# Mutating an antibody against an HNH endonuclease

The target was an HNH endonuclease from Rhodobacterales: MKFENKYTKIYCPLCDREIPLDVPKSLHHLIPKSKGGKGGPTVLLHHICHKQIHLLFKENELAKNLNNIEDLKSHPKLEKFINWVKKRPPEFISRTYKLNKNRNNYLK

The starting antibody Fv, numbered sequentially along each chain: VH: EVQLVESGGGLVQPDGSLRLSCAVSGYTFSFSDAMNWIRQTPGKGLEWVASVFRDGITDYNPSVKGRITISRDGSKNTFYLQMNSLRAEDTAVYYCAKNDYLGISDYFDVWGQGTLVTVSS VL: DIQLTQSPSSLSASVGDRVTITCRASKSISKFNSKYLNWYQQKPGRAPKLLIYAANNLQSGVPSRFSGSGSGTDFTLTISSLQPEDFATYYCQQDYSDRRTFGQGTKVEIK

Structure prediction before any mutation:
Amino acid sequence: MKFENKYTKIYCPLCDREIPLDVPKSLHHLIPKSKGGKGGPTVLLHHICHKQIHLLFKENELAKNLNNIEDLKSHPKLEKFINWVKKRPPEFISRTYKLNKNRNNYLK
Amino acid sequence: EVQLVESGGGLVQPDGSLRLSCAVSGYTFSFSDAMNWIRQTPGKGLEWVASVFRDGITDYNPSVKGRITISRDGSKNTFYLQMNSLRAEDTAVYYCAKNDYLGISDYFDVWGQGTLVTVSS
Amino acid sequence: DIQLTQSPSSLSASVGDRVTITCRASKSISKFNSKYLNWYQQKPGRAPKLLIYAANNLQSGVPSRFSGSGSGTDFTLTISSLQPEDFATYYCQQDYSDRRTFGQGTKVEIK
């Protein structure tokens, strides 16, 4: 039986910041479910990072050209976002989440 | 129609201080919009000075860091450039200009008319 | 910082001439077909005005006689048939880095 370290930090593969336990996060299907990616590989991202991917790219483009984390990170539009979000703390949420701050409090 | 209007320029003595203002009308900043100050001199041309985002995160040209502070009035569409310990080389026309940092290209799409700052004794 | 060098520093030309202005960056400012070079026109006493973004995209309201090209370190602004209202100074600007820099400018004078 392996001993597991319960203090192992999880990092967002897009922005490289830590994903603290109590921040919004979601799984991104590298190939969108609508394009045949159901049951395929996923990555755990900050929710703001996951939303940004879908804001910038249509699902067809994600399936065809941006279906892995390295291509996503290297894309100029996401590279600018990564540079922008890295200046924010790991628990940073979008303006939409700030407007709904009381709702987000019970997601701890 | 988006408009940016600078004010607060004028004559100031060396080592003095001045605060420039940029009033924004016809546009509400998104989280990815930034306000910038860009200055122009005959010798150095156009020089980016500083940026501030809606959430108060700032960025500065190293040439001015420590003497110049950019800020935003959180309840208003007004932006400021506080300039301290002014030097002759700070003499310039100061423009405010906005960009969408996360847009297709990070160009300055709207500029104010500029305000002249003259540093001389 | 990324240095931008424009050529020429100034020129005189006649109405109807084809004018070419170059901008050379100290390092590549292109990535994945994205080109981080913008062109501005500035008339005396006025703020700069965006002409071209991302090297070759014409801003809305800019006459079609203006065009841009280039990639990597070498970029060009072309005015296909110079008009009297094109008397101005032209600047390139890079947004590859958050520390945006401008070229030193090219003054175009109409004979």
């Amino acid at each position: 039986m392996k001993f597991e370290n319960k203090y192992t930090k999880i990092y967002c593969p897009l922005c490289d910041r830590e994903i603290p336990l109590d921040v919004p996060k979601s799984l991104h299907h590298l190939i969108p479910k609508s394009k045949g990616g159901k049951g395929g590989p996923t990555v755990l991202l900050h929710h703001i990072c996951h939303k940004q991917i879908h804001l910038l790219f249509k699902e067809n483009e994600l399936a065809k050209n941006l279906n892995n984390i390295e291509d996503l990170k290297s894309h100029p539009k996401l590279e600018k976002f990564i540079n922008w979000v890295k200046k924010r703390p790991p628990e940073f949420i979008s303006r939409t989440y700030k407007l709904n701050k009381n709702r987000n409090n019970y997601l701890k | 129609e988006v408009q940016l209007v600078e004010s607060g320029g004028g004559l100031v003595q060396p080592d003095g201080s001045l605060r420039l203002s940029c009033a924004v009308s016809g546009y509400t900043f998104s989280f990815s919009d930034a306000m910038n100050w860009i200055r122009q001199t005959p010798g150095k041309g156009l020089e980016w000075v500083a940026s501030v985002f809606r959430d108060g995160i700032t960025d500065y040209n190293p040439s001015v860091k420590g003497r110049i502070t950019i800020s935003r009035d959180g309840s208003k569409n007004t932006f400021y450039l506080q300039m301290n310990s002014l030097r002759a080389e700070d003499t310039a026309v100061y423009y405010c200009a906005k960009n969408d940092y996360l847009g297709i290209s990070d160009y300055f799409d709207v500029w104010g008319q500029g305000t002249l700052v003259t540093v001389s004794s | 910082d990324i240095q931008l060098t424009q050529s020429p520093s100034s020129l005189s030309a006649s109405v109807g001439d084809r004018v070419t202005i170059t901008c050379r960056a100290s390092k590549s400012i292109s990535k994945f077909n994205s080109k981080y070079l913008n062109w501005y026109q500035q008339k005396p006493g006025r703020a700069p005005k965006l002409l071209i973004y991302a090297a070759n995209n014409l801003q809305s309201g800019v006459p079609s006689r203006f065009s841009g090209s280039g990639s990597g370190t070498d970029f060009t602004l072309t005015i296909s048939s110079l008009q009297p209202e094109d008397f101005a100074t032209y600047y390139c600007q890079q947004d590859y880095s958050d520390r945006r820099t401008f070229g030193q400018g090219t003054k175009v004078e109409i004979k």

All structures and binding effects here were computed from models, and none was measured.

1. Heavy-chain I57->D and Y101->F together ranked lower than the starting design, which remained the parent. I57, in CDR-H2, had rested against the target's K87 and R88, and Y101, in CDR-H3, against its K80 and W84. Aspartate might suit those basic neighbors, but it offers little greasy surface for their long stems, while phenylalanine keeps tyrosine's ring and drops the hydroxyl. The mutant could not be placed reliably, and either loss could have mattered.

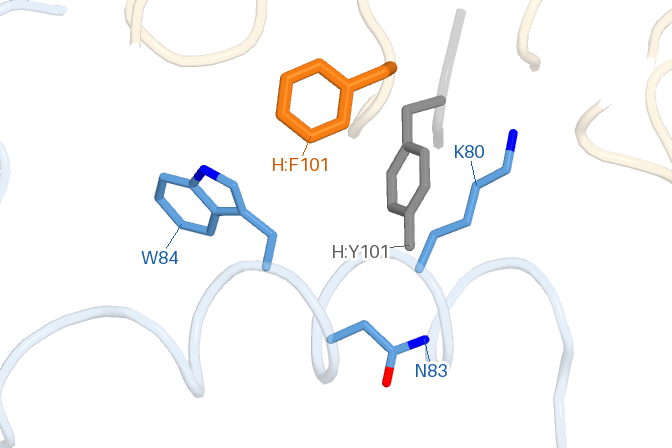
Heavy-chain Y101->F beside target K80, N83 and W84, with the old side chain in gray, the new one in orange and the target's residues in blue. Each close-up shows one of several predicted models, with close polar atoms joined by dashes; only those that persist from model to model count as bonds in the text.

2. With heavy-chain F53->S and D59->E, both in CDR-H2, the predicted effect was strongly negative, and the parent was kept. F53 had lain against W84 on a target helix, and D59 had formed a salt bridge with target K87. No dependable pose emerged. Serine is too small to replace an aromatic ring, and glutamate holds its charge farther out than aspartate, so either could have spoiled the fit.

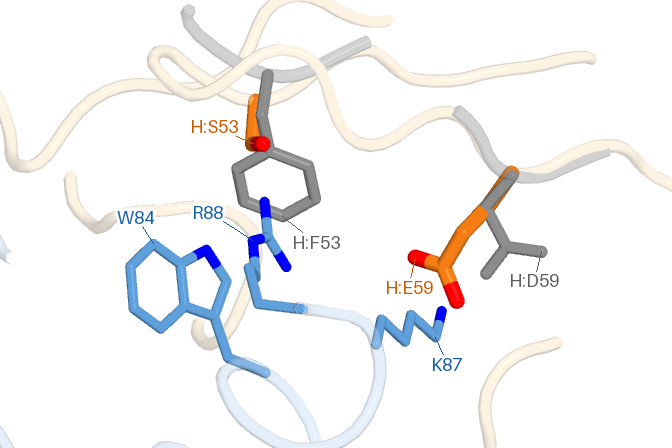
Heavy-chain F53->S and D59->E, overlaid on the parent's pose near target W84, K87 and R88.

3. Pairing heavy-chain D106->S with light-chain F32->G was predicted to weaken binding greatly, so the pair was dropped. D106, in CDR-H3, had both touched target K80 and balanced its charge. F32, in CDR-L1, had covered target S74 and P76. The mutant's position was uncertain, plausibly because it gave up a salt bridge and a broad packing surface at once.

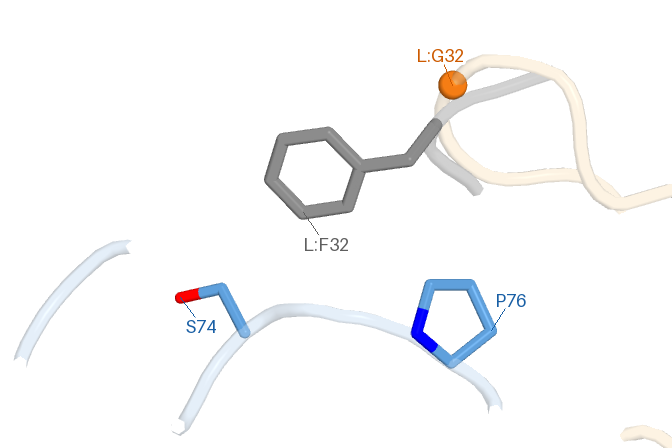
Light-chain F32->G, overlaid on the parent's pose beside target S74 and P76.

4. Heavy-chain S105->T and Y107->D made the modelled interaction stronger, and this mutant became the parent. Neither CDR-H3 position had held a steady contact before. Now both reached R103 in a target loop, T105 through a hydrogen bond and D107 through a salt bridge. Arginine can serve several oxygen partners at once, which may explain why the pair suited it. The pose also shifted: heavy-chain S32 met target Y97, heavy-chain I104 met target L99, and heavy-chain L102 gained a backbone hydrogen bond to target Q52. The gain cannot be assigned to either mutation alone.

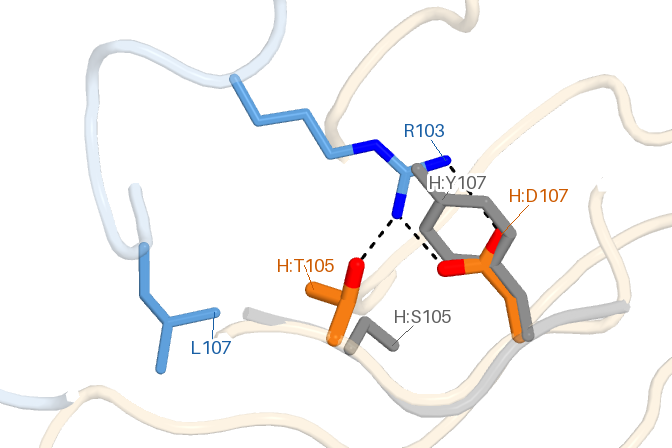
Heavy-chain S105->T and Y107->D near target R103 and L107, with the old binder overlaid on the new pose.

5. Heavy-chain F53->I, on its own, ranked far lower and was discarded. The parent's phenylalanine had packed against target W84, whereas the mutant had no convincing pose. Isoleucine is also hydrophobic, but it is branched and lacks a flat face. Together with the serine in mutant 2, this suggests that the site needs the size and shape of a ring.

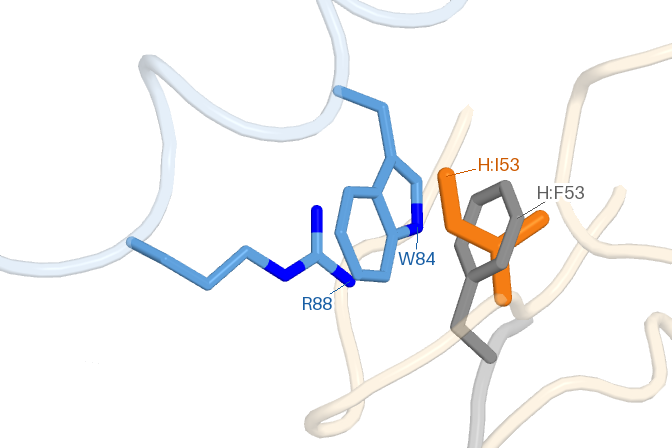
Heavy-chain F53->I, overlaid on the parent's pose near target W84 and R88.

6. The modelled interaction became much weaker with heavy-chain G103->V and light-chain Q59->K, leaving the parent in place. G103, in CDR-H3, had only grazed target L56, while Q59, in CDR-L2, had hydrogen-bonded to target R103. Valine adds bulk and restricts the backbone, and lysine would bring a positive charge toward an arginine. Either might explain why the mutant could not be positioned with confidence.

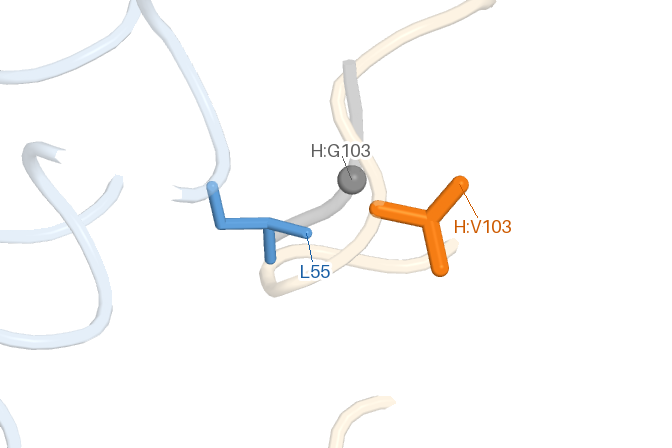
Heavy-chain G103->V beside target L55.

7. Light-chain R99->P was predicted to strengthen binding greatly and was carried forward. This CDR-L3 position made no lasting contact with the target as either residue, so the interface changes all lay elsewhere. Heavy-chain T58 gained a backbone hydrogen bond to target K87, and heavy-chain D59 recovered the salt bridge it had made with that lysine at the start. Heavy-chain D106 gained a salt bridge with target K77, while heavy-chain I104 left target L99. Proline may have steadied the loop, or losing a positive charge may have helped against a lysine-rich surface, but the contacts do not settle the cause.

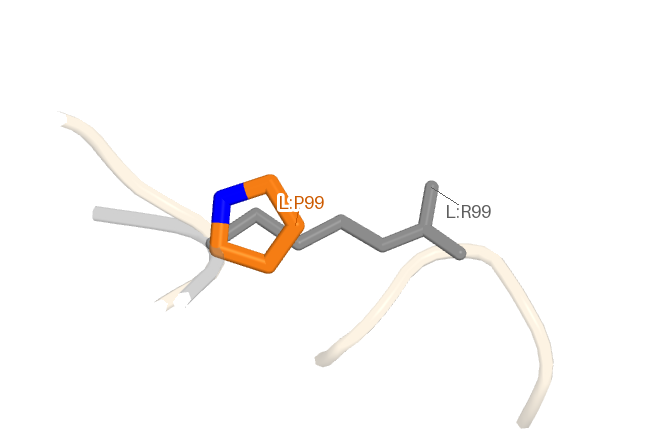
Light-chain R99->P, with no target residue close enough to be drawn.

8. For heavy-chain L102->N, the predicted effect was sharply negative, and the parent stood. This CDR-H3 leucine had nestled against target F81 and W84 while making a backbone hydrogen bond to target Q52. Asparagine is fairly close in size but polar, and the mutant found no reliable pose. The likely problem was an amide facing an aromatic patch with little to replace the water it would shed.

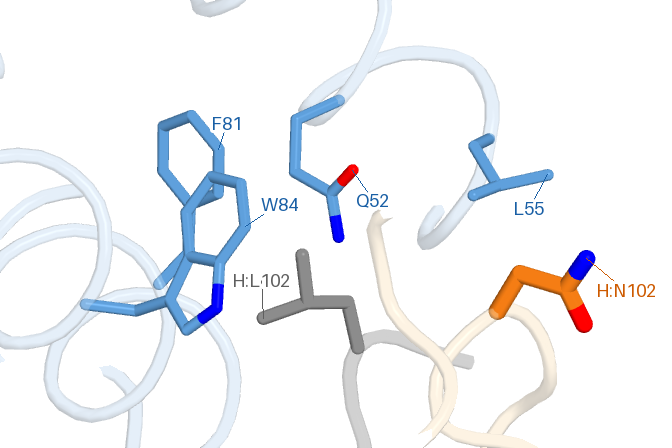
Heavy-chain L102->N, overlaid on the parent's pose among target Q52, L55, F81 and W84.

9. Light-chain S97->T left the ranking about the same and was not adopted. Serine and threonine at this CDR-L3 position both just brushed target K80. The extra methyl group apparently found nothing useful to touch and nothing to collide with.

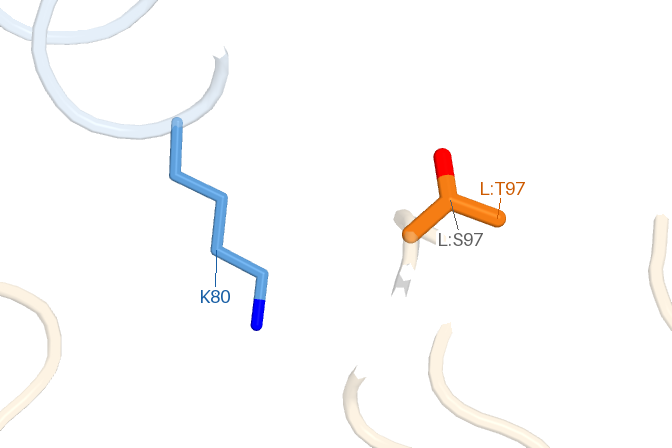
Light-chain S97->T near target K80, with the old binder overlaid on the new pose.

10. Combining heavy-chain F53->I with G103->P ranked far below the parent, which was retained. F53 had been packed against target W84, and in this parent G103 made a backbone hydrogen bond to target K77. The mutant's placement was unreliable. Proline locks the backbone and lacks an amide hydrogen, so it could have distorted CDR-H3. However, F53->I had already been very costly alone, so the proline's share is unknown.

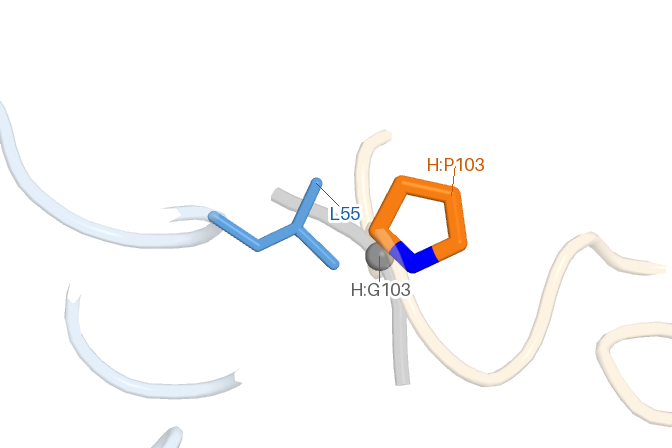
Heavy-chain G103->P, overlaid on the parent's pose near target L55.

11. Heavy-chain D55->N and I57->L were predicted to weaken binding severely, and neither was kept. In the parent's CDR-H2, D55 had formed a salt bridge with target R88, and I57 had leaned on target K87 and R88. No trustworthy pose was found for the mutant. Both swaps look mild, but asparagine removes the charge and leucine moves the branch point, so this corner may depend on charge, exact shape or both.

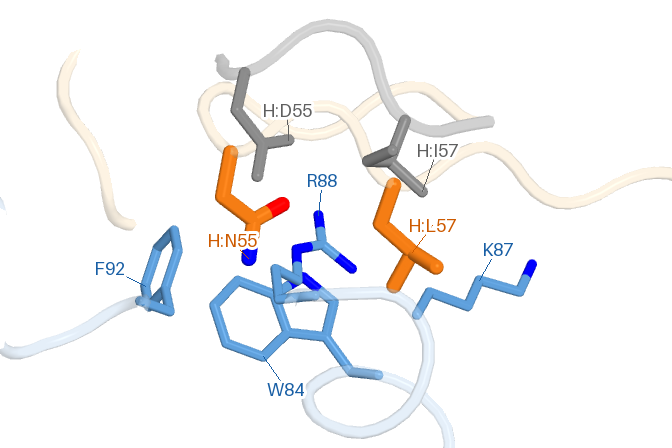
Heavy-chain D55->N and I57->L, overlaid on the parent's pose near target W84, K87, R88 and F92.

12. Heavy-chain L102->G with I104->L gave a much weaker modelled interaction, so the parent carried on. L102 had lain against target F81 and W84, with a backbone hydrogen bond to target Q52. I104 had only skimmed target L55, L56 and K77. The mutant's pose was unresolved. Glycine removes the whole side chain facing the aromatic patch and loosens the loop, making it the likelier cause, though I104->L was not tested alone.

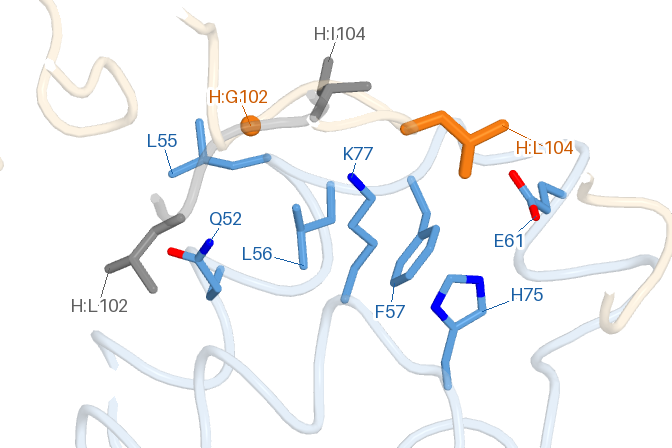
Heavy-chain L102->G and I104->L among target Q52, L55, L56, F57 and K77.

13. Light-chain S34->R and S97->R ranked higher, and the pair passed into a new parent. S34, in CDR-L1, had no persistent contact by this stage. As arginine it formed a salt bridge with target E61, lay against target F57 and hydrogen-bonded to the backbone of target L56. Position 97 went from brushing target K80 to a salt bridge with target E79, and heavy-chain Y101 gained a backbone hydrogen bond to target K77. Arginine's length and charge probably let it reach glutamates that serine could not, although the two mutations' contributions were not separated.

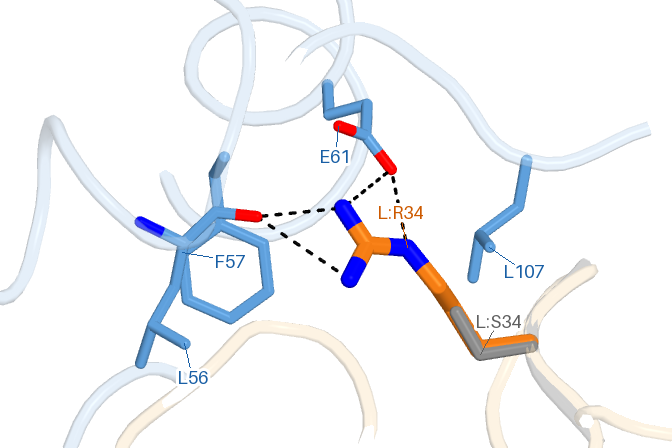
Light-chain S34->R near target L56, F57, E61 and L107, with the old binder overlaid on the new pose.

14. The predicted effect of light-chain R34->Y and D95->Y was heavily negative, and the parent was unchanged. Y34 hydrogen-bonded to target E61 and touched target H75, K77 and Y106, but it lost arginine's salt bridge and its contacts with target L56 and F57. In CDR-L3, D95 had made a backbone hydrogen bond to target K80, which Y95 hardly reached.

The heavy chain's contacts changed too. Y101 moved its backbone hydrogen bond from target K77 to K80, I104 settled against target R103, and D106 packed against target K80. Meanwhile, F31 lost target S94, and L102 lost its bond to target Q52. The new contacts apparently did not make up for the lost charge pairing and hydrogen bonds.

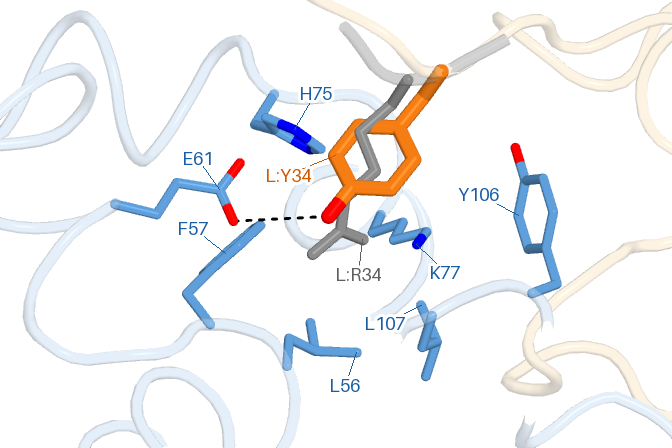
Light-chain R34->Y among target L56, F57, E61, H75, K77 and Y106.

15. Heavy-chain L102->A and I104->F ranked much lower and were set aside. L102 had again been bonded to target Q52 and packed against target F81 and W84, while I104 now rested on target L56 and L107. The mutant could not be placed with any certainty. Alanine probably left the aromatic patch underfilled, in keeping with the other replacements of L102, and phenylalanine may have crowded its neighbors.

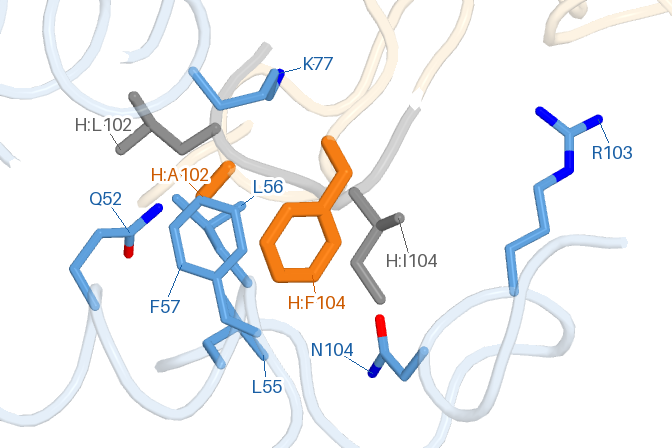
Heavy-chain L102->A and I104->F, overlaid on the parent's pose near target Q52, L55, L56, F57 and R103.

The best design was mutant 13, which ranked far above the start and had a confidently modelled interface. It carried heavy-chain S105->T and Y107->D with light-chain S34->R, S97->R and R99->P.

Its sequence was: VH: EVQLVESGGGLVQPDGSLRLSCAVSGYTFSFSDAMNWIRQTPGKGLEWVASVFRDGITDYNPSVKGRITISRDGSKNTFYLQMNSLRAEDTAVYYCAKNDYLGITDDFDVWGQGTLVTVSS VL: DIQLTQSPSSLSASVGDRVTITCRASKSISKFNRKYLNWYQQKPGRAPKLLIYAANNLQSGVPSRFSGSGSGTDFTLTISSLQPEDFATYYCQQDYRDPRTFGQGTKVEIK

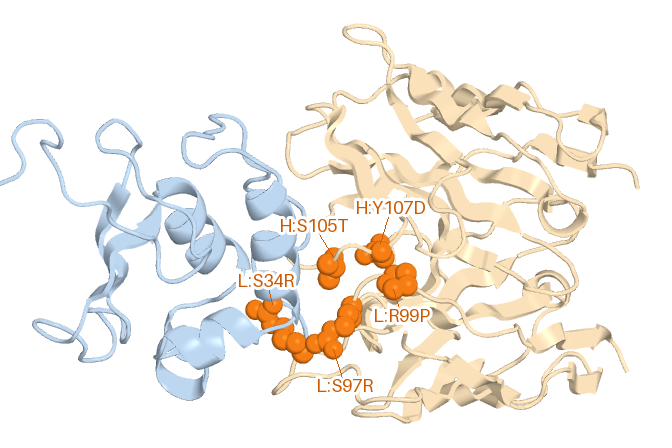
The final complex, with the target in pale blue, the binder in pale orange and the side chains that differ from the start as orange spheres.

Against this target, the predictions favor a close-fitting hydrophobic cover for its F81 and W84. Heavy-chain F31, F53, Y101 and L102 supplied it, and single mutations argue most clearly for a ring at 53 and a sizeable nonpolar side chain at 102. On the light chain, F32 and Y36 added aromatic packing around target H75 and P76.

Around that cover, the predictions favor charges matched to their local partners. Acidic heavy-chain residues at 55, 59, 106 and 107 met target R88, K87, K77 and K80, and R103, respectively, with heavy-chain T105 and light-chain Q59 also hydrogen-bonding to R103. Long, basic side chains at light-chain 34 and 97 reached target E61 and E79. Proline was favored at light-chain 99, even without a contact of its own.

The clearest things to avoid are trading away the ring at heavy-chain 53 and putting a polar or small residue at heavy-chain 102. Replacing heavy-chain I57 or G103, replacing light-chain D95, or neutralizing a salt bridge also accompanied lower rankings, though only in paired mutations, so those warnings are less certain.